Substitutions in an antibody Fv against a rhodanese-like protein

The starting design is an antibody Fv set against a rhodanese-like domain-containing protein from Alphaproteobacteria.

Target: MAKGYKHLLAEAEAVIKSVTSDEMAVQFQNDSVVMVDIRDPRELEREGMIPDAFHAPRGMLEFWIDPESPYHKPRFSEAKTYVFYCASGWRSLLAAKVAQEMGLDARSLLGGFNEWKKAGNPVAERAVRGG

Starting design: VH: EVQLVESGAEVKKPGSSVKVSCKASGGTFRNLAISWVRQAPGQGLEWMGGIFLKSGKTNYAQKFQGRVTITADRSTSTVYMELSGLRSEDTAVYYCARYGWDKKKTGLGLWGRGTLVTVSS VL: QSVLTQPPSASGTPGQRVTISCSGSSSNIRYNSVYWYQQLPGTAPKLLIYRSTKRPSGVPDRFSGSKSGTSASLAISGLRSEDEADYYCATLEFFVPAIVFGGGTKLTVL

Here is the predicted structure of the unmutated complex.
């Protein structure tokens, strides 16, 4: 039987350490951490983002991570803990698994940006590109 | 204005335990974590452990593992630190400190005034 | 646990600039944010610097922090007699959510 999304999420949960919004509210600005927002740009424009997070849309993620890719982003070569987040935590769990397979120390934010906001944690507006 | 109010000074005998409280007042219990830091007379600051207030998850310094227990009561906005098997070298001022997010008290920016615990025979 | 090394003492005269160092390792200062605390005699520590270089509201701009490699520094310009205190560096480690304090520096204002 082909794998459905529940199966894929279960596989990711087995190998990815998730972190809570409370834990990351302490750690999100630590120099050892990069918060990675994988949401669609329109989600950031509408709802904001975690302050200082690096926006790496899910669709390009692997090509931004890989140092041999012409689209490589130096942010992913910094030897840090990369905490991926999306709206609810599903997309980021899958993304963290791929990132870990590509050699990153990757985590997923449990409950995503939705839980981050619900907990009353800081929110920033999306940075203006080229600004 | 939010303050951390610690329980009063205590005199204890070797081998006993002490339980120090730390209450957040003047605000909501939105603190992310409470740390306990002690300072023996004339000495530096020493982290003992901490607790994440929402989850109740604790972490302890290796030196105190097995002797320290940190708990929280969210209904009263109070955190407790209990240190067992007291020895004379445990004589110190015990501080609680809040890790949280606000404009004036980011990071470990809000500290109690400290609780002196004296261990003597 | 990580070790942060500070000089045990420092001194200066009013108006001078003093620098207090905090030496660590690649496993603490290089990777983690550095915090600085001031402790006046008989009082609880007060946060001076967070995220290695930033000042909380209410801290004068004559206090500044910097970090390079495995070392961090607190600089106090325009030294005043009320700056006489103990100063501690600290790191907040990710994998062990622990605060590691340096040994402290006693600053004397002559």
């Amino acid at each position: 039987m082909a794998k459905g999304y529940k199966h894929l999420l279960a596989e990711a949960e087995a190998v990815i350490k998730s972190v809570t919004s409370d834990e990351m509210a302490v750690q999100f600005q630590n120099d050892s951490v990069v918060m990675v927002d994988i949401r669609d740009p329109r989600e950031l424009e509408r709802e904001g983002m975690i302050p200082d997070a690096f926006h790496a849309p899910r669709g390009m993620l692997e090509f931004w991570i890989d140092p041999e890719s012409p689209y490589h982003k130096p942010r992913f070569s910094e030897a840090k803990t990369y905490v991926f987040y999306c709206a609810s935590g599903w997309r980021s769990l899958l993304a963290a698994k791929v990132a870990q397979e590509m050699g990153l120390d990757a985590r997923s934010l449990l409950g995503g940006f939705n839980e981050w906001k619900k907990a009353g944690n800081p929110v920033a507006e999306r940075a203006v590109r080229g600004g | 204005e939010v303050q951390l109010v610690e329980s009063g000074a205590e005199v204890k005998k070797p081998g006993s335990s002490v339980k120090v409280s730390c209450k957040a007042s003047g605000g909501t219990f939105r603190n992310l974590a409470i740390s306990w830091v002690r300072q023996a007379p004339g000495q530096g600051l020493e982290w003992m452990g901490g607790i994440f207030l929402k989850s109740g998850k604790t972490n302890y310094a290796q030196k105190f593992q097995g002797r320290v227990t940190i708990t929280a009561d969210r209904s009263t906005s109070t955190v407790y630190m209990e240190l067992s098997g007291l020895r004379s070298e445990d004589t110190a001022v015990y501080y609680c400190a809040r890790y949280g997010w606000d404009k004036k008290k980011t990071g470990l920016g809000l500290w109690g005034r400290g609780t002196l615990v004296t261990v003597s025979s | 646990q990580s070790v942060l090394t500070q000089p045990p003492s420092a001194s200066g005269t009013p108006g001078q600039r003093v620098t207090i160092s905090c030496s660590g390792s690649s496993s603490n200062i290089r990777y983690n944010s550095v915090y600085w605390y001031q402790q006046l005699p008989g009082t609880a520590p007060k946060l001076l610097i967070y995220r290695s270089t930033k000042r909380p509201s209410g801290v004068p701009d004559r206090f500044s922090g910097s970090k390079s490699g495995t070392s961090a520094s607190l600089a106090i310009s325009g030294l005043r007699s009320e700056d006489e205190a103990d100063y501690y560096c600290a790191t907040l480690e990710f994998f062990v959510p622990a605060i590691v304090f340096g040994g402290g520096t006693k600053l004397t204002v002559l």

Numbering runs sequentially along each chain. Antibody residues are marked VH or VL, and all others are the target's. VH sits against the helix spanning D22 to Q27 and reaches E115 and P122. VL covers the following loop, Q29 to S32, and extends to strand residues V33, T81 and R107.

All structures and outcomes here come from comparing computer-modelled interfaces, not from measurement. Each mutant is made from, and judged against, the current lead, the best design so far.

1. VH W101 in CDR-H3 rests against F28 and P122. What does VH W101L do? Prediction: a large loss. The mutant cannot be placed reliably on the target. Leucine is also hydrophobic, but probably too small to cover the same surface as tryptophan.

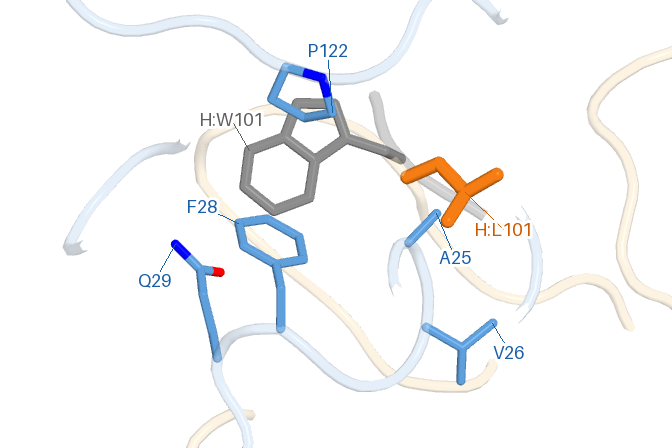
VH W101L near F28 and P122, with the old side chain gray, the new one orange and target residues blue. Dashes in these pictures mark polar contacts in a single prediction; some don't hold up in repeat predictions, and the text doesn't count them.

2. VL R51 in CDR-L2 lies along Q29 and forms a salt bridge with D52. How does VL R51H compare? Prediction: binding is much weaker, and the model settles on no dependable arrangement. Shorter and mostly uncharged, histidine is unlikely to keep the salt bridge.

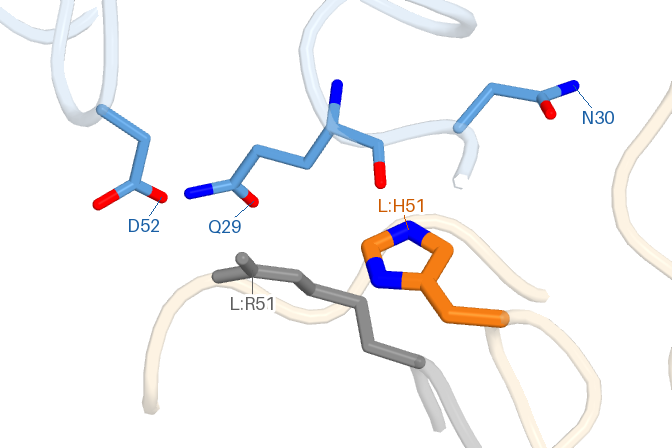
VL R51H near Q29, N30 and D52.

3. VH F52 in CDR-H2 contacts E23 and V26, while VH Y99 in CDR-H3 presses on V26 and hydrogen-bonds to its backbone. What follows from VH F52S with VH Y99R? Prediction: a far poorer binder, whose position is uncertain. Stripping both rings from around the hydrophobic V26 is a plausible cause, though their shares cannot be separated.

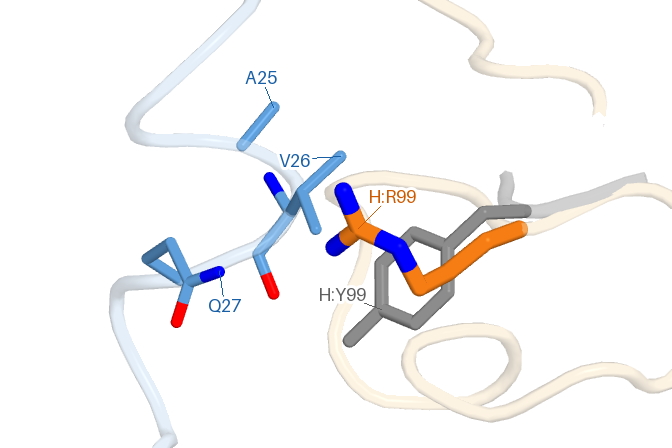
VH Y99R near A25, V26 and Q27, with the mutant overlaid on the earlier design's pose.

4. VH K57 in CDR-H2 forms a salt bridge with E23, and VL F94 in CDR-L3 nestles among M24, Q27, V33 and T81. What is the effect of VH K57A plus VL F94L? Prediction: binding weakens sharply, and no trustworthy complex emerges. The lost charge, the smaller hydrophobic side chain or both could be responsible.

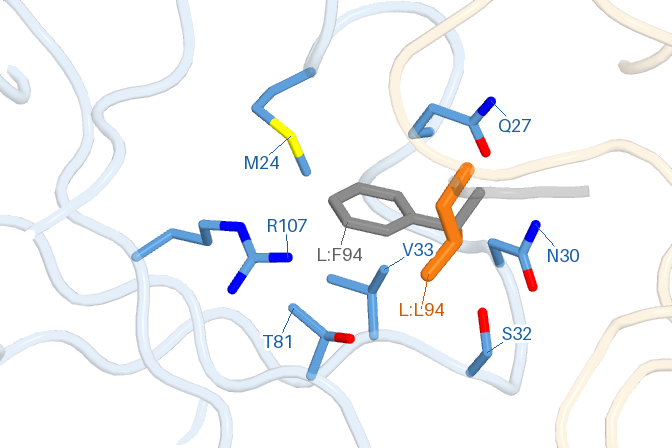
VL F94L near M24, Q27, V33 and T81.

5. This mutant combines VH L32F, VH F52Y, VL Y31F and VL R51K. VH L32 in CDR-H1 has no steady contact, VL Y31 in CDR-L1 shares a backbone hydrogen bond with S32, and VH F52 and VL R51 sit as above. How does the set fare? Prediction: a loss, again without a reliable placement. The substitutions are fairly conservative, and none can be singled out. The starting design remains the current lead.

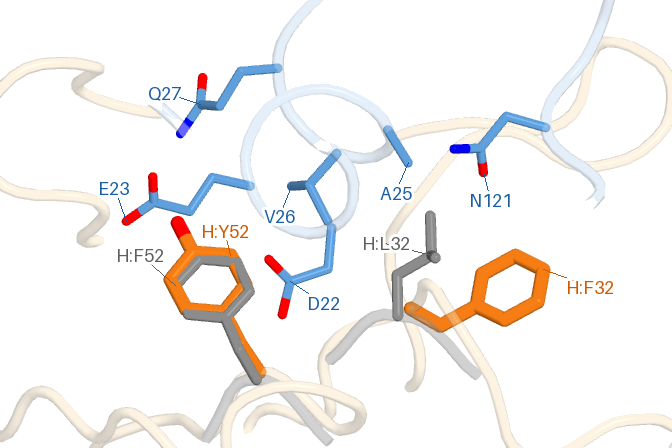
VH F52Y and VH L32F near D22, E23, A25 and V26.

6. VH A33 in CDR-H1 just grazes V26, and VH K105 in CDR-H3 makes no lasting contact. What comes of VH A33Q with VH K105E? Prediction: a gain, and both are carried forward. The glutamine still only grazes V26 and the glutamate finds no partner, although VL L92 now leans on V26. The substituted residues' contacts do not explain the result.

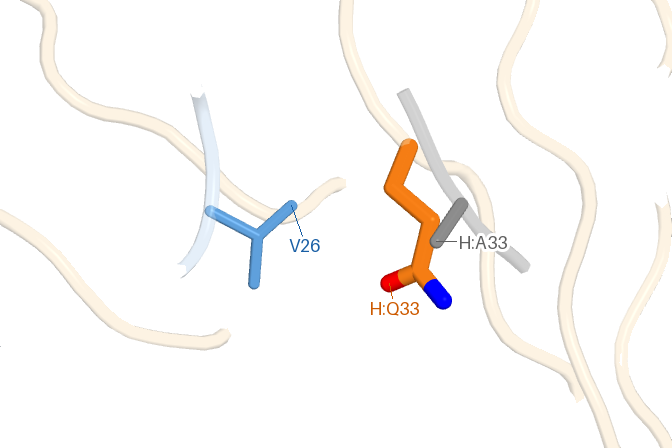
VH A33Q beside V26.

7. In the current lead, VH K54 in CDR-H2 rests on A119. What does VH K54R change? Prediction: the mutant binds more tightly and becomes the current lead. Arginine keeps A119, lies against D22 and forms salt bridges with D22 and E115, while VL F95 picks up T81. Its longer reach and broad charged tip probably help it span the acidic residues.

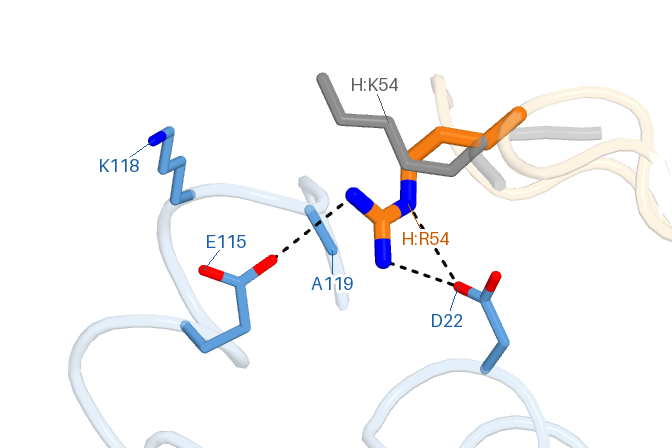
VH K54R among D22, E115, K118 and A119.

8. In CDR-L3, VL L92 contacts V26 and Q27 and its backbone hydrogen-bonds to N30, whereas VL V96 has no regular partner. What happens with VL L92N and VL V96P? Prediction: binding is far weaker, with the complex left in doubt. Asparagine may suit the hydrophobic contact poorly, or proline may distort the loop.

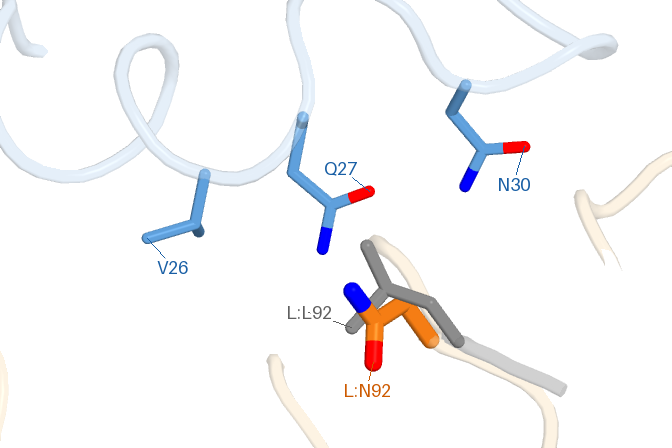
VL L92N near V26, Q27 and N30.

9. VL S52 in CDR-L2 now only brushes D31. How does VL S52N perform? Prediction: a better binder, so the substitution stays. Asparagine hydrogen-bonds to D31, likely helped by its extra length. Elsewhere, VL F94 gains contact with M24 and VL F95 lets go of T81.

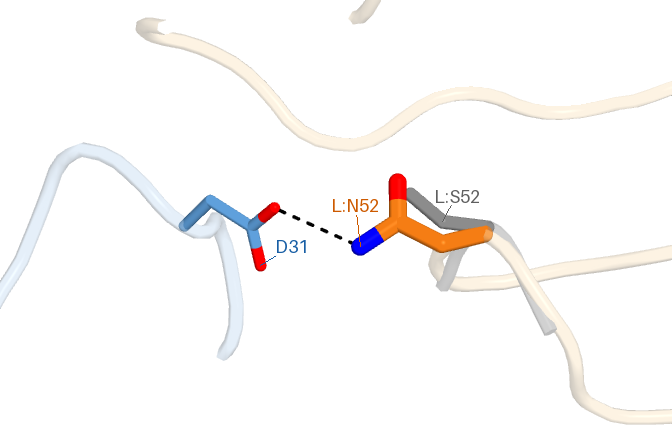
VL S52N beside D31.

10. In CDR-H2, VH S55 hydrogen-bonds to D22 and VH K57 pairs with E23. VL S33 in CDR-L1 hydrogen-bonds to N30 and D31, and the backbone of VL E93 in CDR-L3 to Q27. What do VH S55K, VH K57N, VL S33R and VL E93S do together? Prediction: a large loss, with no credible placement. Long side chains may crowd the sites the serines occupied, and the E23 salt bridge is forfeited, but the cause is not isolated.

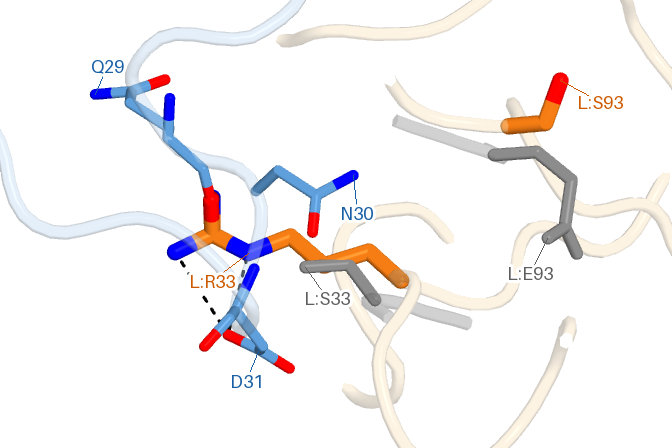
VL S33R and VL E93S, shown with Q29, N30 and D31.

11. In CDR-H3, VH K104 has no steady contact and VH T106 skims Q29. In CDR-L1, VL R30 has no steady contact either, and VL S33 bonds to N30 and D31. What is the result of VH K104G, VH T106Q, VL R30G and VL S33N? Prediction: binding is stronger, and all are kept. VH Q106 lies against Q29 and hydrogen-bonds to it, VL N33 bonds to the backbone of Q29 and D31, and VL G30 lightly meets S32. VL R51 adds a bond to the Q29 backbone and a salt bridge with D31, while VH F52 loses E23 and VL N32 its bond to S32. The reorganized network around the target loop may explain the gain, but no single substitution can claim it.

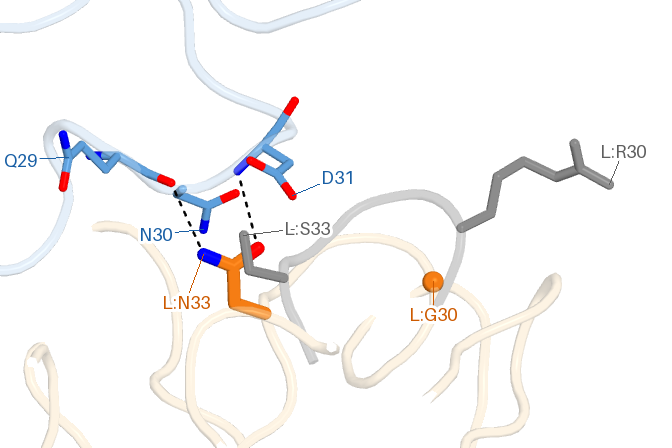
VL S33N and VL R30G, shown with Q29, N30 and D31.

12. VL N32 in CDR-L1 hydrogen-bonds to N30. Where does VL N32S leave the design? Prediction: it binds far more weakly. Serine scarcely reaches N30. VL P97 gains contact with V26, but the hydrogen bonds from VH Q106 to Q29 and from the VL L92 backbone to Q27 disappear. The asparagine seems to steady the wider interface.

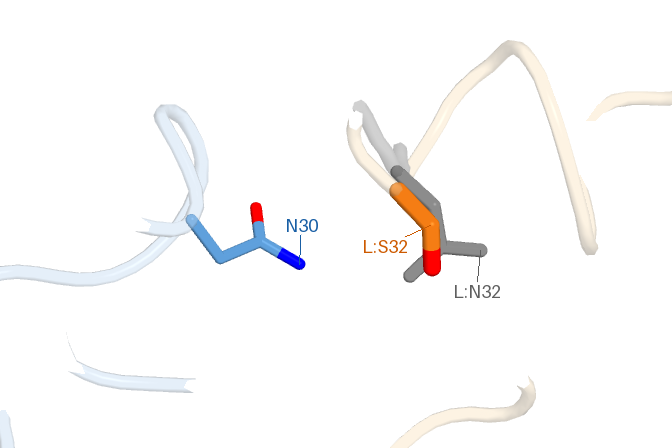
VL N32S beside N30.

13. VL F94 still sits among M24, Q27, V33 and T81. What does VL F94L do alone? Prediction: a large loss. Leucine keeps Q27 and V33 and adds N30, but gives up M24 and T81, and the VL L92 backbone bond to Q27 goes too. New contacts elsewhere, including VL F95 with V83, do not compensate. The site apparently needs the ring's breadth, which may also bear on mutant 4.

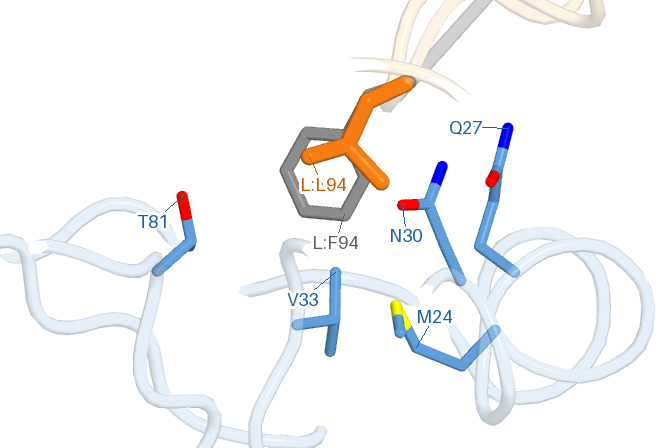
VL F94L among M24, Q27, N30, V33 and T81.

14. VL V96 in CDR-L3 has no consistent contact with the target. What about VL V96S? Prediction: it weakens binding greatly. The serine's backbone bonds to Q27, but the backbones of VL L92 and VL E93 lose their bonds to that residue, and VL L92 leaves V26. Added contacts by VH L32 and VH W101 do not offset this. Valine may hold the loop in shape, which would also fit mutant 8.

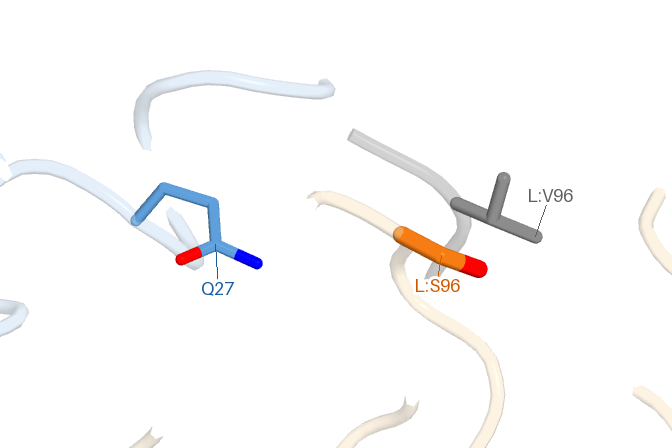
VL V96S beside Q27.

The best design is mutant 11, a far better predicted binder than the start, with a confidently modelled interface. It carries VH A33Q, K54R, K104G, K105E and T106Q, and VL R30G, S33N and S52N.

Final design: VH: EVQLVESGAEVKKPGSSVKVSCKASGGTFRNLQISWVRQAPGQGLEWMGGIFLRSGKTNYAQKFQGRVTITADRSTSTVYMELSGLRSEDTAVYYCARYGWDKGEQGLGLWGRGTLVTVSS VL: QSVLTQPPSASGTPGQRVTISCSGSSSNIGYNNVYWYQQLPGTAPKLLIYRNTKRPSGVPDRFSGSKSGTSASLAISGLRSEDEADYYCATLEFFVPAIVFGGGTKLTVL

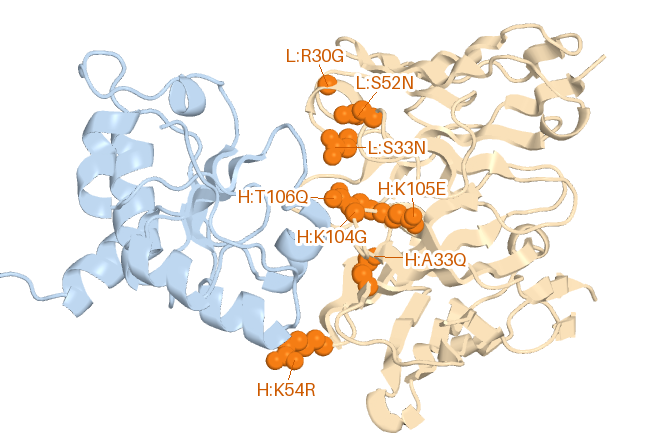
The final complex, with the target pale blue, the binder pale orange and side chains that differ from the start as orange spheres.

What does this target want? The predictions favor large aromatic side chains at VH W101, against A25 and P122, and at VL F94, among M24, Q27, V33 and T81. They also support keeping VH F52, VH Y99 and VL L92 around V26, though these were changed only in combinations.

Along Q29 to D31, the predictions favor hydrogen-bonding amides at VL N32 and VL N52 and, less certainly, VL N33 and VH Q106. The acidic residues appear to suit VL R51 at D31 and D52, VH K57 at E23, and VH S55 at D22. Arginine is preferred to lysine at VH 54, although only its A119 contact persists in the final model.

The changes to avoid are shrinking the aromatic anchors, shortening VL R51 or VL N32, and replacing VL V96, which seems to matter without steadily touching the target.